# Mutating a nanobody against an Xcc1710-like domain

The target was an Xcc1710-like domain-containing protein from Alphaproteobacteria.

Target sequence: MNDTPGDPAASYQVVERYGTGRFQISGQSFESSVLVFPERVQTWPIMTFAELDEAAFAPVLEAADEIELLLIGCGPRMELVSQAMRAPLRAAGIVIEPMDTGAAARTFNLLLSEDRRVAAGLIALP

Starting nanobody, numbered sequentially along the chain: ELQLVESGGGLVQAGGSLTVSCAASGFIFRFSPMGWSRQAPGKERELVAGINIGGNTAYADTVKGRFTISRDNAKNTLYLQMNSLKPEDTAMYYCARLSRPRGSRRVSVDYWGQGTQVTVSG

In silico complex, binder last:
């Protein structure tokens, strides 16, 4: 169903479901952690928050022209993100906001519906 | 419903100071870039100050060094402290929610309030 041809919002990603080890995003299933950008999604080779390092953010830095906010779904609960981990993104104009994975998924959908320039790194729930 | 409600405007002598504030509701304030625009009689609106979600600020050259934008995310409130006011600062001051439309590097205003009048005499 398409109300308006060429509607930019029609290409936005939506996190439709999340559960143990999996996500459904815009009709696609993922059995891994994911990076969700406004108009694309990719797998993220991070199984737990403890594995997160600066290299994990490379795809986010490559998208710095597209986003101003990265939500991090840390798994079952919010975790603290160090200043050292925040610094390269801050230099690129990107703020990090950690929360649990479910909260990040829901907040991503809401902010994107307001045309905020947001991405989400969603670590899969155990 | 999105609302931006400005207050604190008034009459002030040249060289004086004034703080205007903006109460925001109906959206996630802490994740929204915000700013202040002004419109003098017979002129177009201009964005004079902006603050991003990380707290970084930017100013128009005409107000740089005299105006300070700040935000209180706990109170959903935006502020503009105006010092060393000049008659040319006389304008309606509008709280603004900012956005950067997809594919654009320019910041634009996507919502603004009713405004608060600042009049600088002398």
């Amino acid at each position: 169903m398409n109300d308006t041809p060429g509607d930019p919002a029609a290409s936005y990603q939506v996190v439709e479901r999340y559960g143990t080890g999996r996500f459904q995003i815009s009709g696609q299933s993922f059995e891994s952690s994911v990076l969700v950008f406004p108009e694309r999604v990719q797998t993220w080779p991070i199984m737990t928050f403890a594995e997160l390092d600066e290299a994990a953010f490379a795809p986010v830095l490559e998208a710095a022209d597209e986003i101003e906010l990265l939500l991090i779904g840390c798994g079952p609960r919010m975790e603290l993100v160090s200043q050292a981990m925040r610094a390269p993104l801050r230099a690129a104009g990107i703020v990090i906001e950690p929360m649990d994975t479910g909260a990040a998924a829901r907040t991503f959908n809401l902010l994107l519906s307001e045309d905020r320039r947001v991405a989400a790194g969603l670590i899969a729930l155990p | 419903e999105l609302q931006l409600v400005e207050s604190g405007g008034g009459l002030v002598q040249a060289g004086g100071s004034l703080t205007v504030s903006c109460a925001a509701s109906g959206f996630i304030f802490r994740f929204s870039p915000m700013g202040w625009s002004r419109q003098a009689p017979g002129k177009e609106r201009e964005l004079v100050a902006g603050i991003n979600i990380g707290g970084n600020t930017a100013y128009a050259d005409t107000v740089k060094g005299r105006f300070t934008i700040s935000r209180d995310n706990a109170k959903n409130t935006l502020y503009l402290q105006m010092n060393s006011l000049k008659p040319e600062d006389t304008a309606m001051y509008y709280c603004a929610r900012l956005s950067r439309p997809r594919g654009s590097r320019r910041v634009s205003v996507d919502y603004w309030g009713q405004g608060t009048q600042v009049t600088v005499s002398g």

All structures and binding effects here were predicted by computation, and none was measured in an experiment.

## Variant 1: F27Y/P33L/G54P

F27Y/P33L/G54P was predicted to be damaging relative to the starting design. It added a hydroxyl and removed a proline in the binder's CDR1, and replaced a flexible glycine with proline in CDR2. Neither design could be placed reliably on the target, so there were no contacts to explain the difference. The start remained the running best.

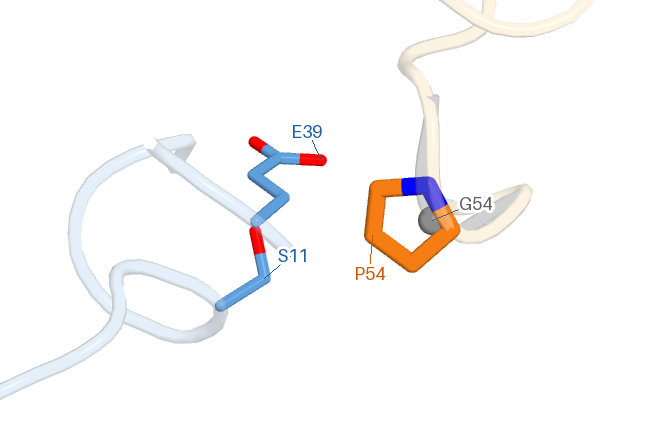
G54P near target Ser11 and Glu39, with the old binder laid onto the new pose, the old side chain in gray, the new one in orange and target residues in blue. Only one of the repeated predictions is pictured each time, with dashes for its possible hydrogen bonds; the discussion ignores those that don't recur across predictions.

## Variant 2: F31L

With F31L, the modelled interaction got stronger. The nanobody now took up a defined position, with Leu31 of CDR1 lying against the target's strand residues Leu69 and Glu97, and its backbone hydrogen bonding to target Arg116.

Both side chains are hydrophobic, so the gain probably came from shape: a smaller, branched leucine may fit where a rigid phenyl ring does not, letting the backbone approach. Phe31 had no reliable contacts against which to check that idea. F31L was carried forward into the running best.

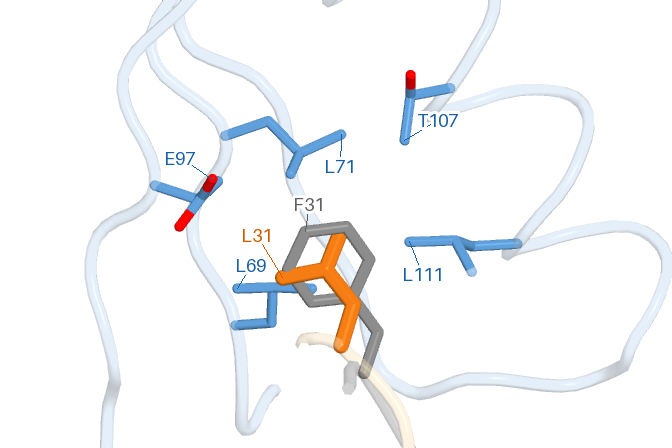
F31L among target Leu69, Leu71, Glu97, Thr107 and Leu111.

## Variant 3: L31F/S32N/R102P

L31F/S32N/R102P was predicted to destabilize the complex severely, and the binding mode became uncertain. In the running best, binder Leu31 had rested on target Leu69 and Glu97, while binder Ser32 only grazed target Arg116. Arg102 in CDR3 had lain against target Tyr12 and Glu39, forming a salt bridge with the latter.

Proline cannot supply that charge, and phenylalanine at 31 undid the earlier gain. Either could have contributed, but the three mutations were not separated here.

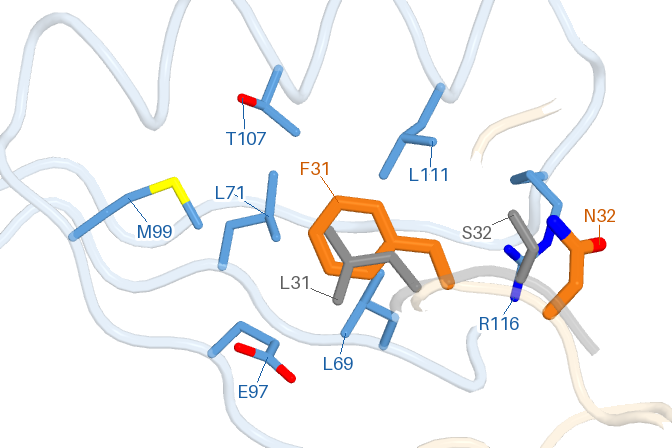
L31F and S32N with target residues including Leu69, Glu97 and Arg116.

## Variant 4: S32L/G54A/R100T

The modelled interaction got weaker with S32L/G54A/R100T. Binder Ser32 and Gly54 had made only glancing contact with target Arg116 and Val95, respectively. Binder Arg100 had rested against target Arg117, despite their shared positive charge.

Threonine would remove that repulsion, but also most of the side chain available for packing, and the other mutations added bulk close to the target. The variant had no dependable pose, so the cause remained unresolved.

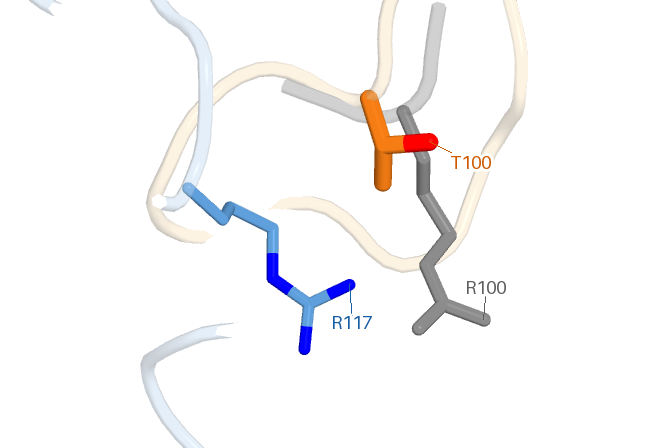
R100T beside target Arg117.

## Variant 5: R102I

On its own, R102I was predicted to be highly damaging. Binder Arg102 had combined packing against target Tyr12 with a salt bridge to target Glu39, both loop residues. With isoleucine there, the nanobody no longer settled into a clear position.

Isoleucine offers hydrophobic surface but nothing to pair with a carboxylate. A reasonable inference is that leaving target Glu39 without a positive partner was costly.

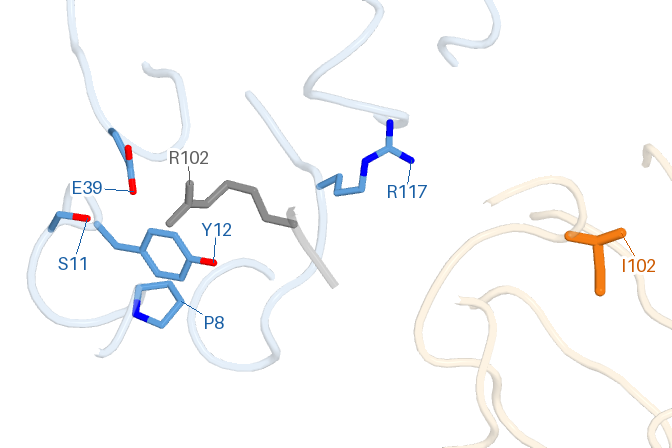
R102I laid onto the earlier design's pose, near target Tyr12, Glu39 and Arg117.

## Variant 6: R97G

R97G made the modelled interaction much weaker. Arg97, at the base of the binder's CDR3, had formed a salt bridge with Glu114 on a target helix, and the glycine variant could not be positioned with confidence. Losing the charge pair is the simplest explanation, although glycine may also have loosened the base of the loop.

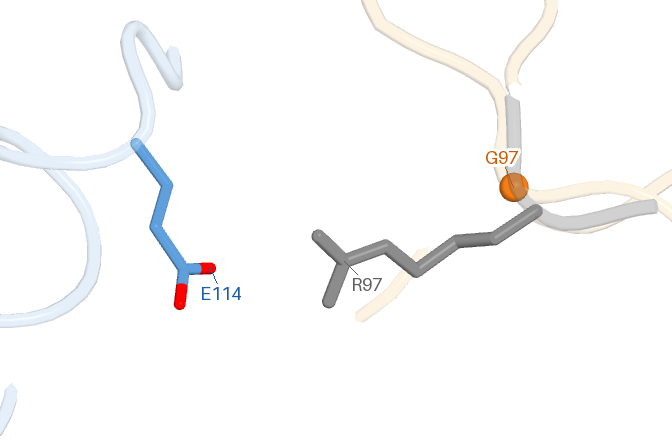
R97G opposite target Glu114.

## Variant 7: L31F/P33L/V109I

A large destabilization of the complex was predicted for L31F/P33L/V109I. Binder Pro33 had only brushed target Arg116, and binder Val109 had no persistent contact, so Leu31 was the only one of the three with a substantial interface role.

The pose became uncertain again, as in every earlier design with Phe31. That points toward a poorer fit against target Leu69 and Glu97, without excluding effects of the other mutations on loop shape.

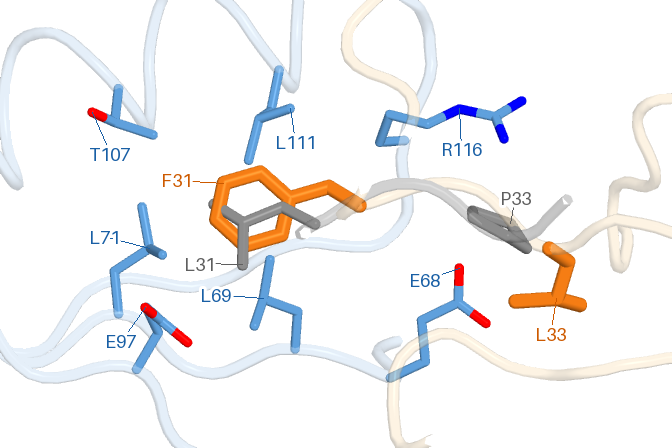
L31F and P33L with target residues including Glu68, Leu69, Glu97 and Arg116.

## Variant 8: I28Y/R30N/R102Y

I28Y/R30N/R102Y was predicted to be very damaging, leaving no well-defined binding mode. Binder Ile28 had skimmed the target's helical Thr107 and Leu110. Binder Arg30 had paired with target Glu97, and binder Arg102 with target Glu39.

Asparagine and tyrosine can donate hydrogen bonds, but neither carries arginine's charge. Losing salt bridges in both CDR1 and CDR3 plausibly mattered, though no single mutation can be blamed.

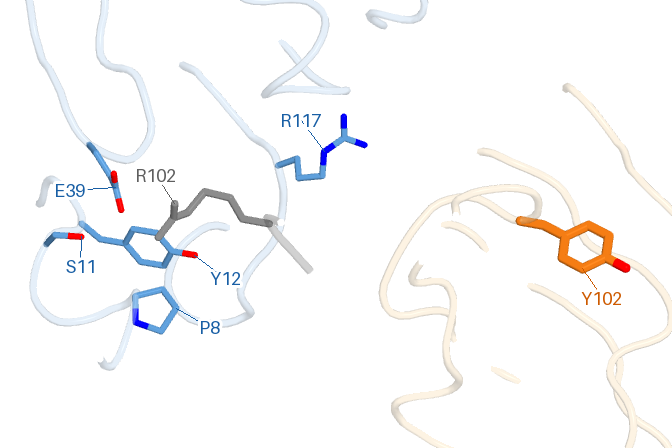
R102Y laid onto the earlier design's pose, near target Ser11, Tyr12 and Glu39.

## Variant 9: R102L

With R102L, the modelled interaction became far weaker and the nanobody's placement unreliable. Leucine might in principle cover target Tyr12, as binder Arg102 had, but it cannot replace the salt bridge to target Glu39. Leucine and isoleucine branch differently yet fared alike as single mutations, suggesting that the missing charge mattered more than their shape.

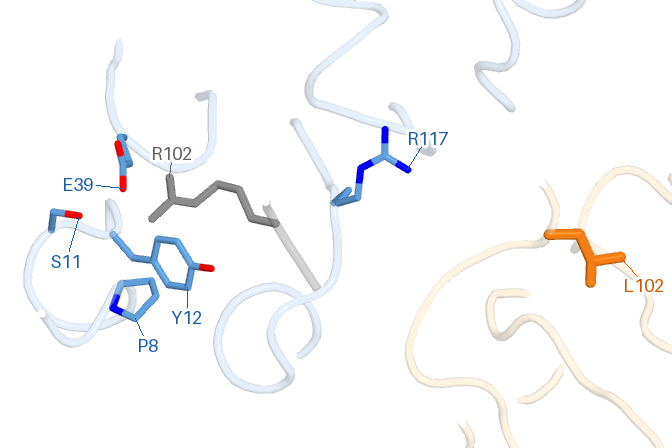
R102L laid onto the earlier design's pose, with target Pro8, Ser11, Tyr12, Glu39 and Arg117.

## Variant 10: S32D

S32D was predicted to destabilize the complex greatly. Binder Ser32 had been in marginal contact with target Arg116, so an aspartate might have been expected to gain a salt bridge. Instead, no clear pose emerged.

The contacts do not explain this. The carboxylate may have been poorly oriented, or too costly to strip of water, since a nearby opposite charge does not guarantee a useful pair.

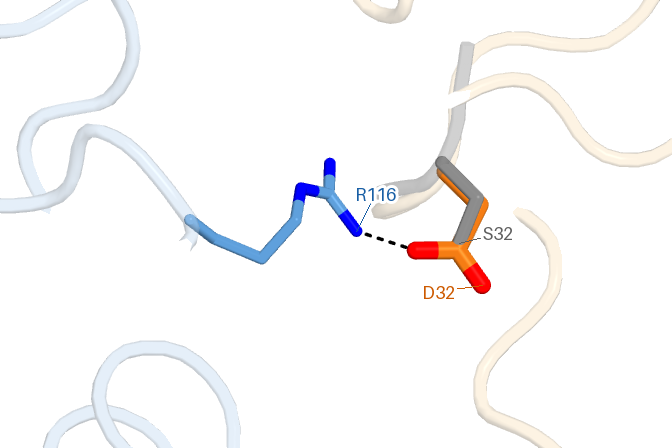
S32D beside target Arg116.

## Variant 11: L31F/P33V/R102Y

The combination L31F/P33V/R102Y was predicted to be severely damaging. It replaced the binder leucine that sat against target Leu69 and Glu97, the proline at the edge of target Arg116, and the arginine paired with target Glu39.

No trustworthy pose remained. The result matched earlier losses involving binder positions 31 and 102, and so said little about valine at 33.

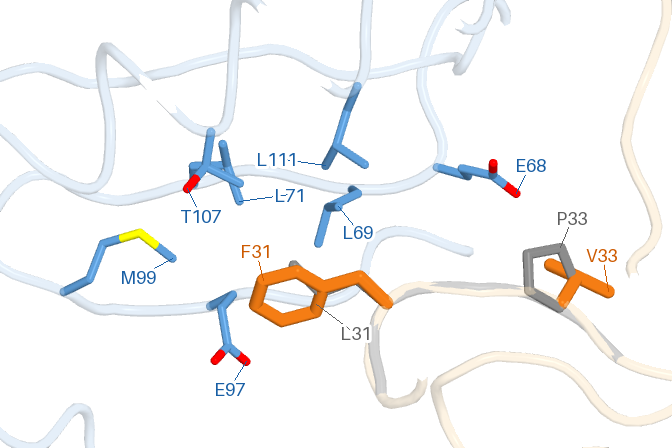
L31F and P33V laid onto the earlier design's pose, near target Glu68, Leu69 and Glu97.

## Variant 12: R100Y

R100Y weakened the modelled interaction. This time the like-charge contact between binder Arg100 and target Arg117 was changed in isolation, and the binding mode again became uncertain.

Arginines can stack their flat guanidinium groups, particularly when nearby acidic residues offset the repulsion. Such packing may have been worth more than it cost here, which would also fit the loss in the variant containing Thr100.

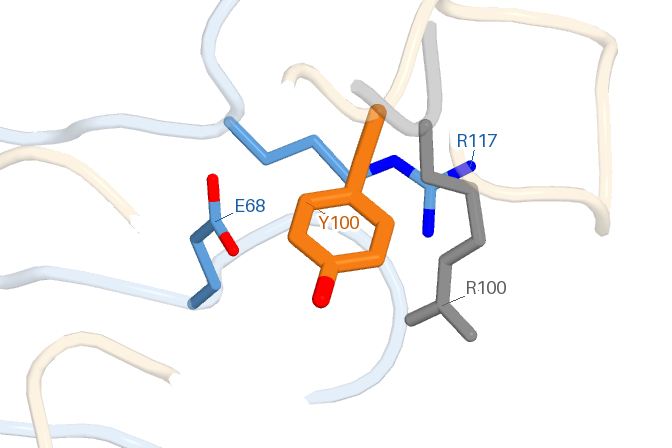
R100Y with target Glu68 and Arg117.

## Variant 13: I28V/I53F/R97K

For I28V/I53F/R97K, the prediction was a strongly destabilized complex. Binder Ile28 had lightly touched target Thr107 and Leu110, Ile53 in CDR2 had nestled against target Leu69 and Val95, and binder Arg97 had paired with target Glu114.

Each mutation preserved hydrophobicity or charge, yet the nanobody lost its defined position. Phenylalanine may have been too bulky for the strand surface, or lysine may have lacked arginine's reach, but the effects could not be told apart.

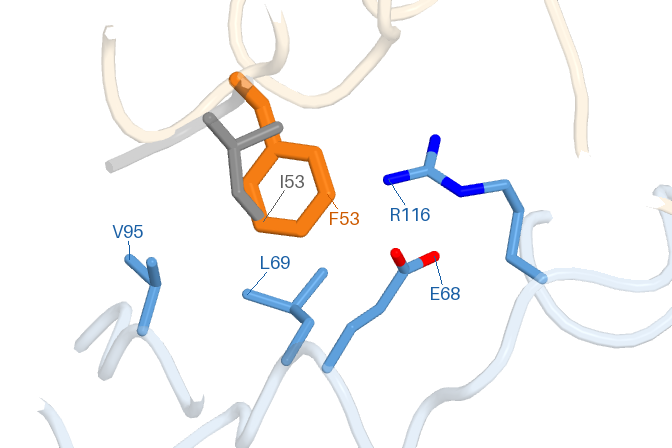
I53F near target Glu68, Leu69, Val95 and Arg116.

## Variant 14: S99H

S99H was predicted to be advantageous. Ser99 in the binder's CDR3 had made no lasting contact, whereas His99 lay against target Asp115 and hydrogen bonded to its backbone.

Histidine is longer than serine and combines a flat ring with polar nitrogens, so it probably spanned a gap to this target loop without sacrificing an existing contact. The running best became F31L/S99H.

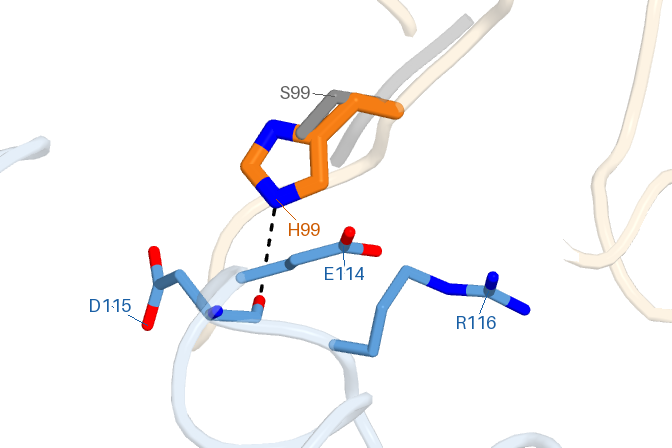
S99H alongside target Glu114, Asp115 and Arg116.

## Variant 15: P101G/R102I/G103R

P101G/R102I/G103R was predicted to stabilize the complex. In the running best, binder Arg102 had contacted target Tyr12, Pro38 and Glu39, with a salt bridge to the last. Ile102 kept the packing against Tyr12 and Pro38 and extended it to target Asp115, Arg116 and Arg117. Binder Arg103, replacing a glycine with no steady contact, took over the Glu39 salt bridge and hydrogen bonded to target Ser11. Binder Gly101, like the proline before it, only grazed target Asp115 and Arg117.

R102I alone had been highly damaging in the predictions, albeit before S99H. The likely difference is that a neighbor now supplied the charge, freeing position 102 for packing, perhaps helped by glycine's flexibility at 101. The gain belonged to the three mutations together, and all joined the running best.

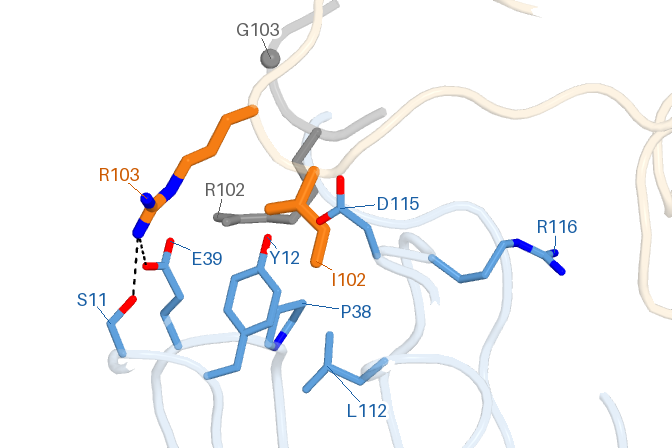
R102I and G103R with target residues including Ser11, Tyr12, Pro38, Glu39 and Asp115.

## Variant 16: R30S/H99R/I102R

The modelled interaction got much weaker with R30S/H99R/I102R, although a defined pose survived. Binder Ser30 lost the salt bridge that Arg30 had made to target Glu97. Binder Arg99 formed a salt bridge with target Asp115, but gave up histidine's packing and its hydrogen bonds, which by then reached the backbone of both target Glu114 and Asp115. Binder Arg102 paired with target Glu39 and still touched Tyr12 and Arg117, but no longer Pro38, Asp115 or Arg116.

The new salt bridges apparently did not make up for what was lost, and crowding CDR3 with arginines may have added repulsion. The share of each mutation remained unknown.

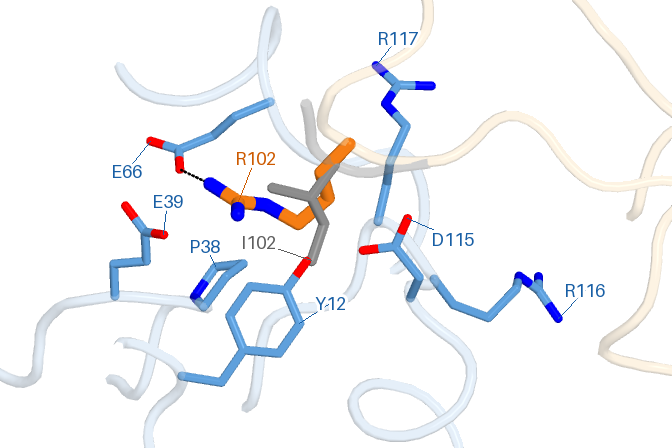
I102R among target residues including Tyr12, Pro38, Glu39 and Arg117.

## Variant 17: L31K

L31K was predicted to be strongly damaging, and the nanobody could no longer be placed reliably. Binder Leu31 had contacted both target Leu69 and Glu97, so lysine had a possible acidic partner, but it would also have brought a charge against a hydrophobic surface. Together with the phenylalanine results, this suggests that the site favors a nonpolar side chain of moderate size. The running best kept Leu31.

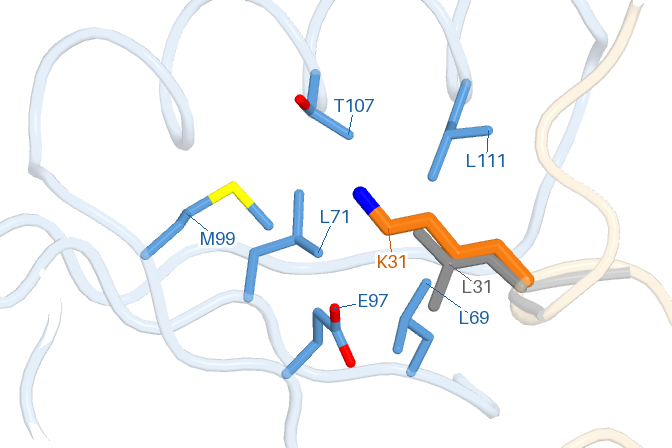
L31K laid onto the earlier design's pose, near target Leu69, Leu71, Glu97 and Leu111.

## The overall best design

The best design came from variant 15 and carried F31L/S99H/P101G/R102I/G103R. Its modelled interaction was much stronger than that of the start, and its interface was predicted with confidence.

Final sequence: ELQLVESGGGLVQAGGSLTVSCAASGFIFRLSPMGWSRQAPGKERELVAGINIGGNTAYADTVKGRFTISRDNAKNTLYLQMNSLKPEDTAMYYCARLHRGIRSRRVSVDYWGQGTQVTVSG

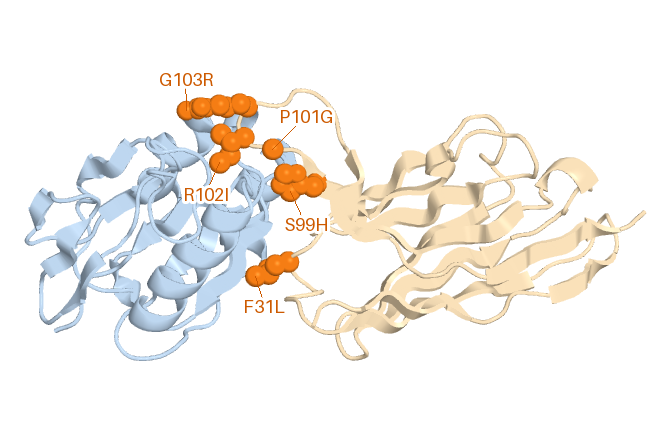
The whole final complex, with the target in pale blue, the binder in pale orange and side chains that differ from the start as orange spheres.

## What this target wants from a binder

On the target's strands, the predictions favored medium-sized aliphatic side chains with a charge pair beside them: binder Leu31 against Leu69 and Glu97, binder Ile53 against Glu68, Leu69 and Val95, and binder Arg30 paired with Glu97. The case for Leu31 was the firmest, since positions 30 and 53 were only changed alongside others.

Along target Glu114 to Arg117, they favored binder Arg97 for the salt bridge to Glu114, His99 for hydrogen bonding to the target backbone, and Arg100 for packing against Arg117. Around target Tyr12, Pro38 and Glu39, the best arrangement divided the work between a hydrophobic Ile102 and a positive Arg103 in the binder, with Gly101 alongside.

The predictions argued against phenylalanine or lysine at binder position 31, aspartate at 32, glycine at 97 and tyrosine at 100. They also disfavored removing binder Arg102 unless another positive side chain was there to meet target Glu39.